# Editing a nanobody against an Ensifer response regulator

The target is a response regulator from Ensifer, possibly just one domain of the protein.

Target sequence: MTTELTGYRILVAEDDYLQADEISRIIRRTGAIVVGPFPSVNSCLEQIATSQISGAVVDINMGKGPCFEIARWLKERAVPFFFLTGYDHQIIPSEFSTMLRLQKPVAEDELVSTLHLMLQISA

Starting nanobody: EVQLVESGGGLVQAGGSLRLSCVASGITFGPGALAWYRQPPGNERDWVATIYQGIAVYADSVKGRFTVSRDNAKNTLYLQMNSLEPEDTATYYCWDQDNEIWGQGTLVTVSS

Modelled complex:
């Protein structure tokens, strides 16, 4: 079922293979193109530099330490994004404290609705 | 003390309406997302609606029947629930993303 995101290119940064696959399938059902999924900060940053990205879904818990590196890169280039979070409390830097974020596990309709919301704000 | 207090729940007949309120105290609602979730008896918590920067999005099961809104002057989040169905029976929770706090919930029971 298409929900009118055809033509959008959505970066997925997530290192858990099963979650990345599920998120990617949901995004593809909207008609959007998935860029990734990328399990590492370096592969995400390389792709951002070389591709048009409409928006991004970024797992805070990607790898260790500086998972906010991707978010800062996106913010500096005005690419809209939102975070995925686990059950663990994560200290969110103040620069991102009001960014949209969804706690995993995420229902399909919440993920899709949040994609629309994210892209609508940036439009 | 920082807390969110939901009110407006109760027993209502199918087809009826309720308006839920979530009042924040000890904090002011900020620019981050505010959301409603619900937990049906014996089930997990389900997402209902989110409002963020003036845009509202809804779960498929409630689209066209529920409306989320906020009143910054009253520091209150609302959920207007129309055309209620027995499947809407749940404890409804307010979520404040900026402060990462939940309300204690208000029970809505829809009888057929």
């Amino acid at each position: 079922m298409t929900t009118e995101l055809t033509g959008y290119r959505i970066l997925v940064a997530e290192d858990d293979y099963l979650q990345a696959d599920e998120i990617s399938r949901i995004i593809r059902r909207t008609g959007a193109i998935v860029v990734g999924p990328f399990p590492s900060v370096n592969s995400c940053l390389e792709q951002i530099a070389t591709s048009q990205i409409s928006g991004a879904v970024v797992d805070i818990n990607m790898g260790k330490g500086p998972c906010f590196e991707i978010a800062r890169w996106l913010k500096e280039r005005a690419v809209p994004f939102f975070f995925l979070t686990g059950y663990d409390h994560q200290i969110i830097p103040s620069e991102f404290s009001t960014m949209l974020r969804l706690q995993k596990p995420v229902a399909e309709d919440e993920l899709v609705s949040t994609l629309h919301l994210m892209l609508q704000i940036s439009a | 003390e920082v807390q969110l207090v939901e009110s407006g729940g109760g027993l209502v007949q199918a087809g009826g309406s309720l308006r839920l309120s979530c009042v924040a105290s000890g904090i002011t609602f900020g620019p981050g997302a505010l959301a409603w979730y619900r937990q049906p008896p014996g089930n997990e918590r389900d997402w209902v609606a989110t409002i963020y920067q003036g845009i509202a999005v809804y779960a498929d099961s409630v689209k066209g029947r529920f409306t989320v809104s906020r009143d910054n002057a009253k520091n209150t989040l609302y959920l207007q629930m129309n055309s209620l169905e027995p499947e809407d029976t749940a404890t409804y929770y307010c979520w404040d993303q900026d402060n990462e706090i939940w309300g204690q919930g208000t029970l809505v029971t829809v009888s057929s």

The site spans a target helix bearing Asp109, Glu110, Ser113, His116 and Leu117, the tail from Gln120 to Ala123, and a loop from Ser97 to Leu100 that leads into strand residue Arg101. Numbering is sequential along each chain rather than by an antibody scheme, and every edit is to the nanobody. All structures and outcomes here are computed, and none has been confirmed at the bench.

## p.Tyr52Arg and p.Asp98Asn

Tyr52, in CDR2, hydrogen-bonds to the target's Thr98 backbone and rests against its Leu100, Leu117 and Ile121. Asp98, in CDR3, grazes the target's Ser97, Thr98 and Arg101. Grafting both edits onto the starting design greatly loosens its predicted grip, and no reliable complex emerges. Putting a charge against greasy side chains may be costly, though either edit could be responsible.

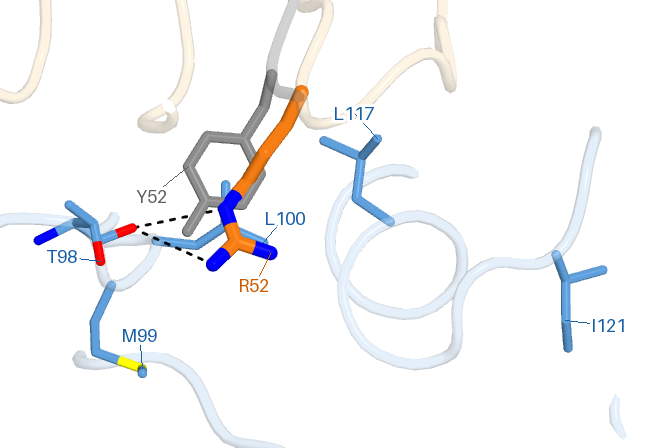
The p.Tyr52Arg edit, with the old side chain gray, the new one orange, and target residues including Thr98, Leu100 and Leu117 blue. Throughout, dashed lines are the polar contacts of just the one model drawn; the text counts only contacts that most of the models share.

## p.Pro31Asp and p.Asp98Ser

Pro31, in CDR1, leans on the target's Thr98, while Asp98 makes only glancing contacts. Honestly, this mutant looks like an improvement in the prediction, and it becomes the running best.

Asp31 scarcely reaches Thr98, but Ser98 hydrogen-bonds to the target's Ser97 backbone and, through its own backbone, to Arg101. The nanobody's Glu100 gains a bond to target His89, while its Gln97 loses one to the Met99 backbone. A small hydroxyl plausibly suits this exposed main chain, but neither edit can be credited alone.

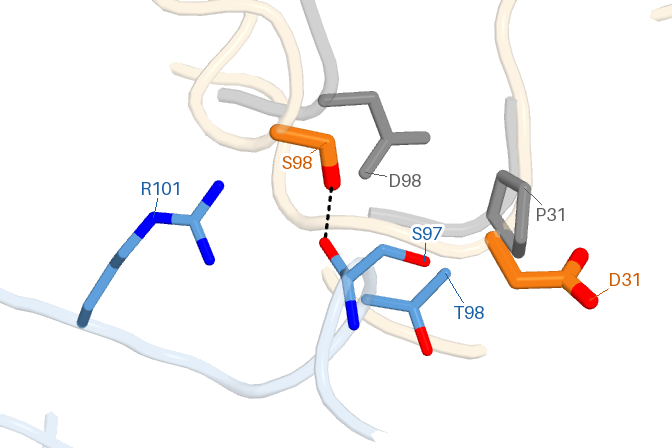
The p.Asp98Ser and p.Pro31Asp edits beside target Ser97, Thr98 and Arg101.

## p.Ile55Pro and p.Val57Ile

In CDR2, Ile55 touches the target's Leu117 and Gln120, and Val57 its Ser113 and Leu117. Predicted engagement by this mutant wanes sharply. Ile57 keeps valine's partners, but Pro55 only brushes Leu117, and the nanobody's Ser98 loses its hydrogen bonds. Proline may distort the loop.

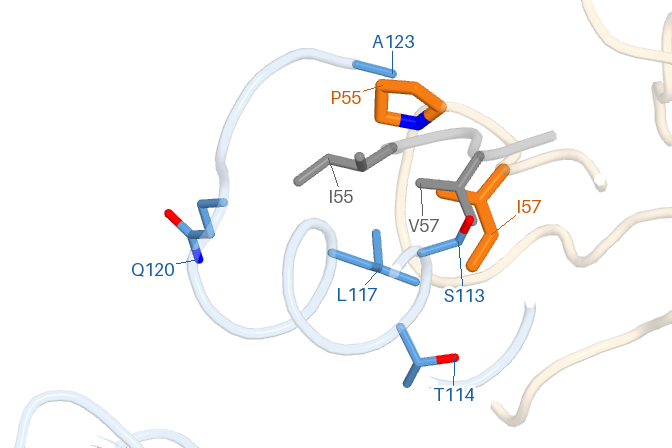
The p.Val57Ile and p.Ile55Pro edits near target Ser113, Leu117 and Gln120.

## p.Ile55Phe

Ile55 lies against the target's Leu117 and Gln120. Grafting p.Ile55Phe onto the running best leaves its modelled grip about the same, and the edit is not kept. The ring holds Gln120 but gives up Leu117, so extra bulk seems tolerated without buying anything.

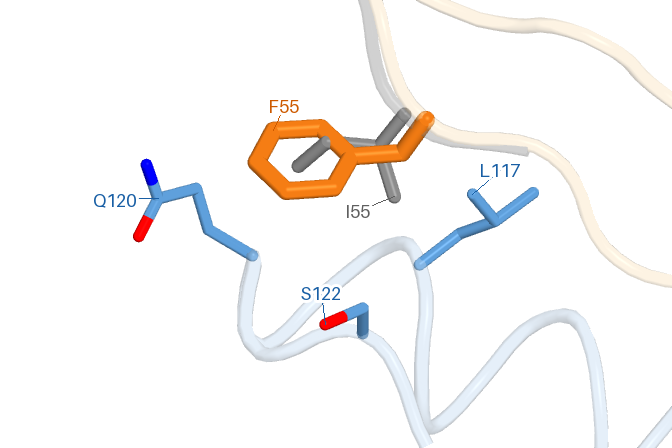
The p.Ile55Phe edit with target Leu117, Gln120 and Ser122.

## p.Asp31Leu and p.Tyr52Lys

Asp31 skims the target's Thr98, while Tyr52 bonds to that residue's backbone and covers Leu100 and Leu117. Honestly, this looks like a big predicted step backward. The model finds no convincing placement. I suspect the lysine, a flexible charge where a ring covered leucines, but the pair doesn't isolate it.

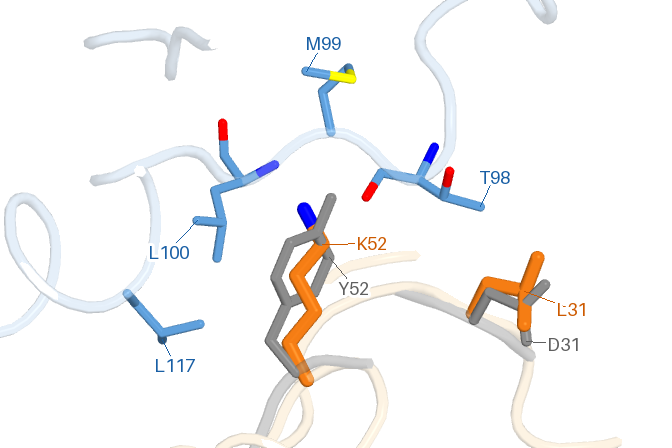
The p.Tyr52Lys and p.Asp31Leu mutant, overlaid on the earlier pose near target Thr98, Leu100 and Leu117.

## p.Thr50Asn and p.Ser98His

Thr50, in CDR2, lightly touches the target's Leu117, and Ser98 bonds to its Ser97 and Arg101. Computed engagement falls steeply, leaving the binding mode uncertain. Asparagine may be too polar beside the leucine, or histidine too large for serine's spot.

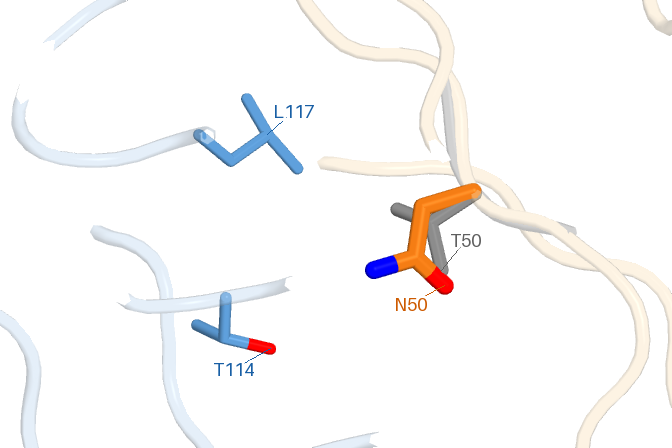
The p.Thr50Asn edit, overlaid on the earlier pose beside target Thr114 and Leu117.

## p.Gly32Arg

Gly32, in CDR1, makes only marginal contact with the target's Thr98. Adding p.Gly32Arg to the running best severely weakens its predicted hold, with no dependable docking. That slim contact doesn't explain the loss; perhaps the loop needs glycine's flexibility or has no room for arginine.

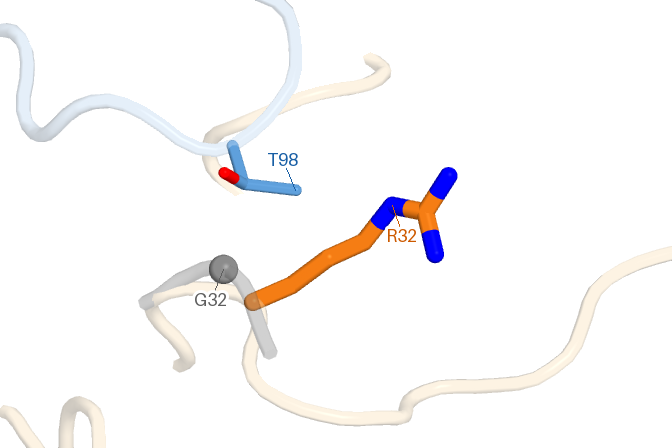
The p.Gly32Arg edit next to target Thr98.

## p.Tyr52Pro and p.Tyr58Asn

Tyr52 bridges the target's Thr98 backbone and the two leucines, whereas Tyr58, also in CDR2, just grazes its Ser113. Frankly, the mutant looks far worse in the model, which cannot place it with confidence. Proline offers neither ring nor hydroxyl, though losing Tyr58 may also matter.

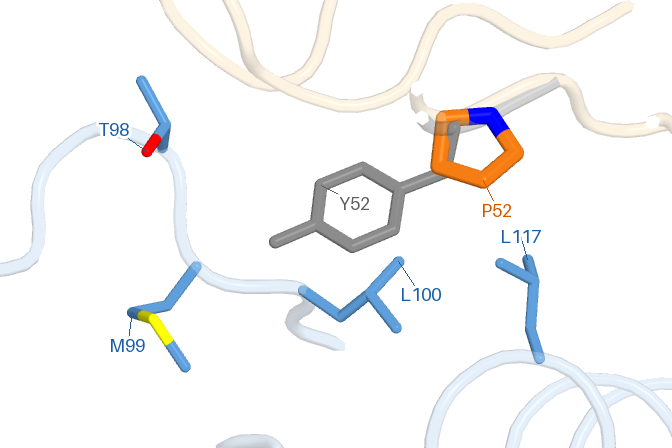
The p.Tyr52Pro edit, overlaid on the earlier pose with target Thr98, Leu100 and Leu117.

## p.Gly32Leu and p.Tyr52Lys

Gly32 sits at the fringe of the target's Thr98, and Tyr52 bonds to that residue while contacting Leu100 and Leu117. Predicted engagement drops heavily, and no trustworthy complex forms. Both positions have featured in earlier losses, so crowding and misplaced charge are both plausible.

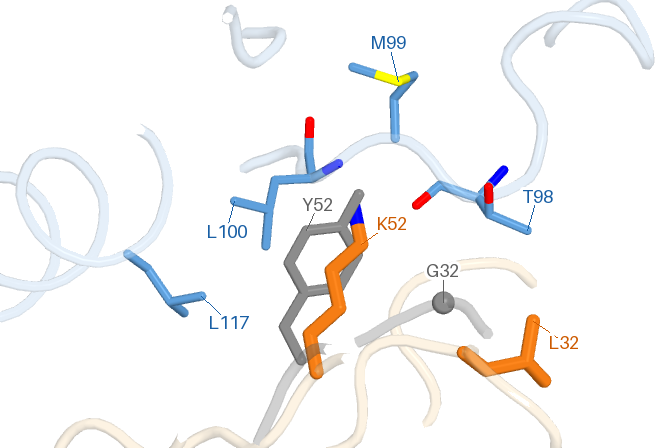
The p.Tyr52Lys and p.Gly32Leu mutant, overlaid on the earlier pose near target Thr98, Leu100 and Leu117.

## p.Ile55Pro

Here Ile55, which contacts the target's Leu117 and Gln120, changes alone. Grafting the proline onto the running best greatly loosens its computed grip. Pro55 meets the tail at Gln120, Ile121 and Ser122, while framework Tyr37 loses its bond to target Glu110 and framework Trp47 leaves Asp109 and Glu110. The whole nanobody seems to shift, and proline could account for the earlier loss alongside p.Val57Ile.

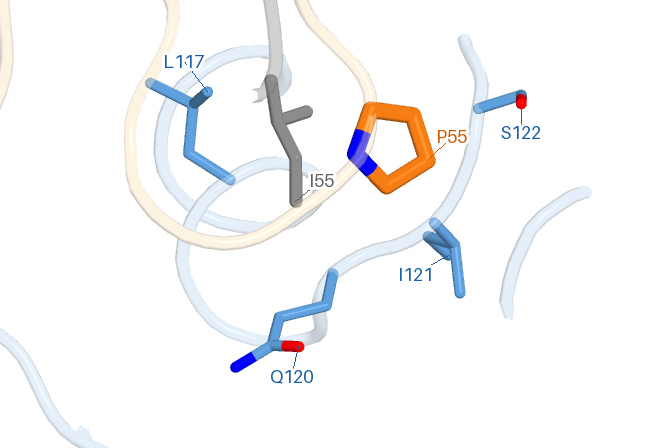
The p.Ile55Pro edit with target Leu117, Gln120, Ile121 and Ser122.

## p.Tyr52Val and p.Ala59Arg

Tyr52 ties the target's Thr98 backbone to Leu100 and Leu117, and Ala59, in CDR2, hardly reaches its Asp109. Honestly, this one looks like a predicted step backward. Val52 touches Leu117 and Ile121 but misses Thr98 and Leu100, and Arg59 forms no salt bridge with Asp109. Valine probably preserves only part of tyrosine's role.

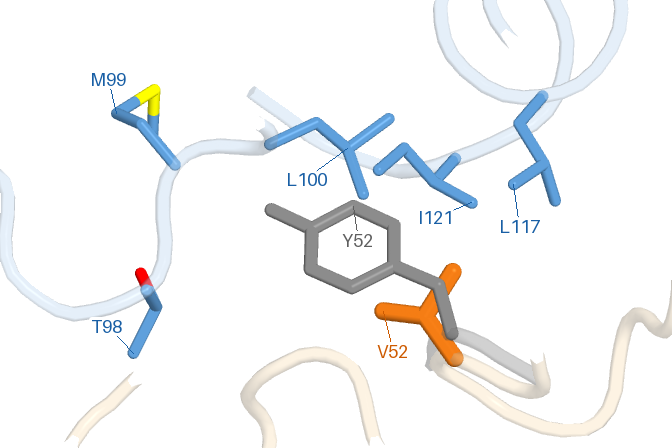
The p.Tyr52Val edit among target Thr98, Leu100, Leu117 and Ile121.

## p.Val57Tyr

Val57 sits on the target helix at Ser113 and Leu117. Modelled engagement by this mutant intensifies, making it the running best.

Tyr57 keeps both contacts, adds His116 and Ala123, and hydrogen-bonds to the Ile121 backbone. The ring apparently covers more helix while carrying its hydroxyl out to the tail. That seems to outweigh the loss of main-chain bonds from the nanobody's Gln97 and Ser98 to target Arg101.

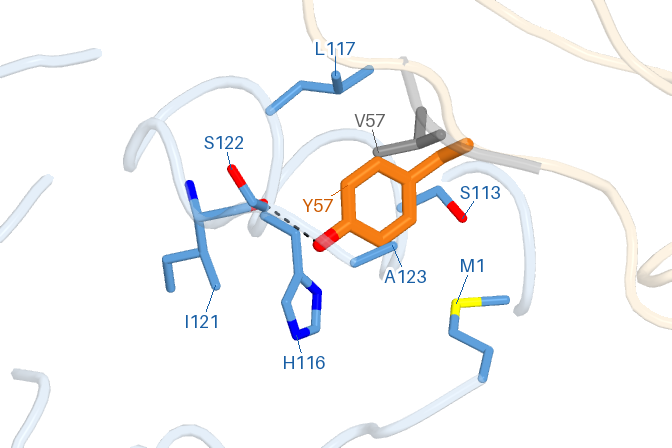
The p.Val57Tyr edit with target Ser113, His116, Leu117, Ile121 and Ala123.

## p.Glu100Gly

The nanobody's Glu100, in CDR3, forms a salt bridge with the target's Arg101. Putting glycine into the running best drastically loosens its predicted grip, and the model settles on no clear arrangement. The charge pair is probably important, although glycine could also slacken the loop.

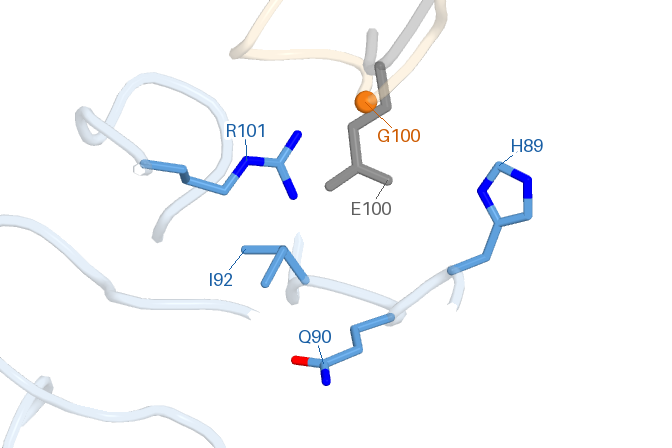
The p.Glu100Gly edit near target His89, Gln90 and Arg101.

## p.Tyr52Ser and p.Ser98Asp

The nanobody's Tyr52 and Ser98 bond to the target backbone at Thr98 and Ser97 respectively, and the tyrosine also covers Leu100 and Leu117. Honestly, this looks like a major predicted setback, without a credible complex. The starting design docks with Asp98, so I lean toward blaming Ser52, which keeps a hydroxyl but lacks the reach.

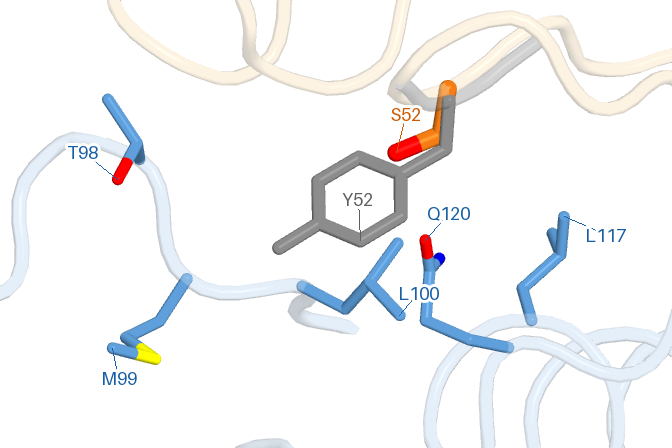
The p.Tyr52Ser edit, overlaid on the earlier pose beside target Thr98, Leu100 and Leu117.

## p.Tyr57Asn

Tyr57 stretches from the target helix to the Ile121 backbone and Ala123. Computed engagement collapses with asparagine, and the placement becomes unreliable. An amide can donate a hydrogen bond, but is likely too short and polar to replace the ring.

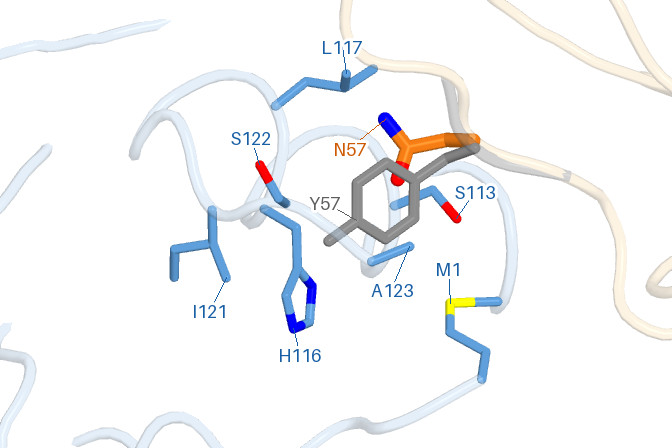
The p.Tyr57Asn edit, overlaid on the earlier pose with target Ser113, His116, Leu117 and Ile121.

## p.Tyr57Leu

Tyr57 covers the target's Ser113, His116, Leu117 and Ala123 and bonds to Ile121. Grafting leucine onto the running best greatly weakens its predicted hold. Leu57 retains only Ser113, and the nanobody's Trp47, Thr50 and Ile55 also shed contacts, although its Gln97 regains hydrogen bonds. Hydrophobicity alone appears insufficient here.

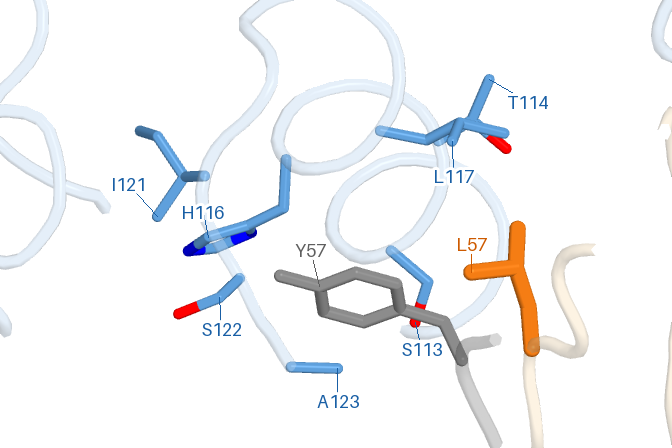
The p.Tyr57Leu edit near target Ser113, His116, Leu117 and Ile121.

## p.Ile55Val and p.Tyr57Thr

Ile55 now touches the target's Leu117, Gln120 and Ile121, next to Tyr57's span from helix to tail. Candidly, the mutant looks much worse in the prediction. Val55 loses Ile121, and Thr57 reaches only Ser113 and Leu117. CDR3 recovers its main-chain bonds to target Arg101, but that seemingly cannot offset the shorter side chains' loss of tail contacts.

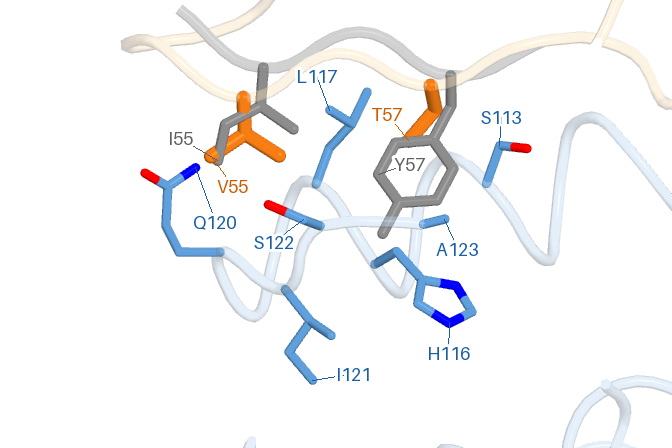
The p.Ile55Val and p.Tyr57Thr edits with target Ser113, Leu117, Gln120 and Ile121.

## p.Tyr52Val

This time Tyr52, with its bond to the target's Thr98 and its contacts with Leu100 and Leu117, changes alone. Predicted engagement wanes dramatically, with no well-defined complex. This isolates the tyrosine's importance, presumably as both ring and hydroxyl. The earlier valine mutant suffers less, but it carries Arg59 and Val57, so the two aren't directly comparable.

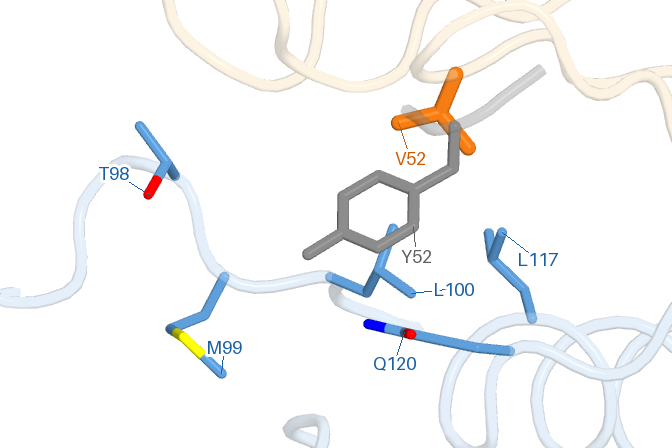
The p.Tyr52Val edit beside target Thr98, Leu100 and Leu117.

## p.Tyr52Trp and p.Ala59Pro

Tyr52 fits between the target's Thr98 backbone and the leucines, while Ala59 skirts its Asp109. Grafting this pair onto the running best sharply loosens its modelled grip, and the docking is unresolved. Tryptophan may be too bulky or bond at the wrong angle, or proline may disturb the backbone.

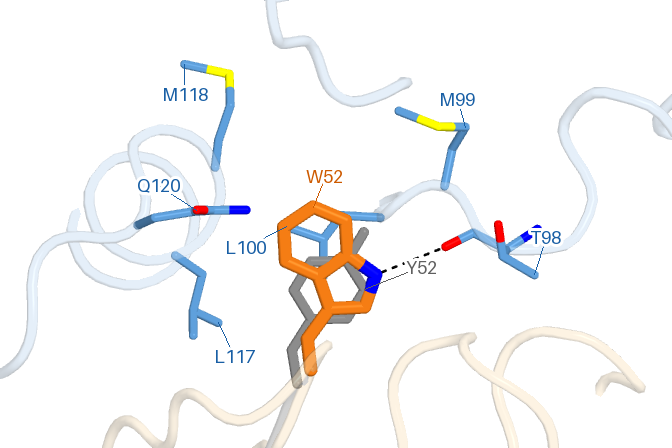
The p.Tyr52Trp edit, overlaid on the earlier pose near target Thr98, Leu100 and Leu117.

## The design with p.Pro31Asp, p.Val57Tyr and p.Asp98Ser

The best design overall carries these three edits. It is predicted to bind far better than the start, with a confidently modelled interface.

Final nanobody: EVQLVESGGGLVQAGGSLRLSCVASGITFGDGALAWYRQPPGNERDWVATIYQGIAYYADSVKGRFTVSRDNAKNTLYLQMNSLEPEDTATYYCWDQSNEIWGQGTLVTVSS

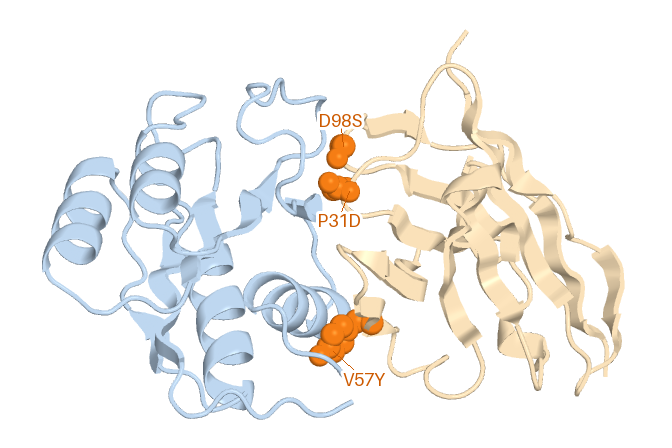
The whole final complex, with the target pale blue, the nanobody pale orange and side chains that differ from the start as orange spheres.

## What this target wants

The predictions favor CDR2 tyrosines that cover hydrophobic surface while hydrogen-bonding to target backbone. Tyr52 serves the target's Leu100, Leu117 and Thr98, and Tyr57 links its helix to Ile121. Between them, position 55 accepts isoleucine or phenylalanine.

In CDR3, the predictions favor an acid at position 100 facing the target's Arg101, and serine at 98, whose gain comes only together with Asp31. The nanobody's Gln97 also meets Arg101, and framework Tyr37, Trp47 and Asp60 contact the helix's acidic end, with Asp60 close to the like-charged target Asp109. These four go unedited, so their preferences are unknown.

On the computed evidence, avoid proline at 55, large side chains at 32, removing the acid at 100, and swapping either tyrosine for something that supplies only polarity or only grease.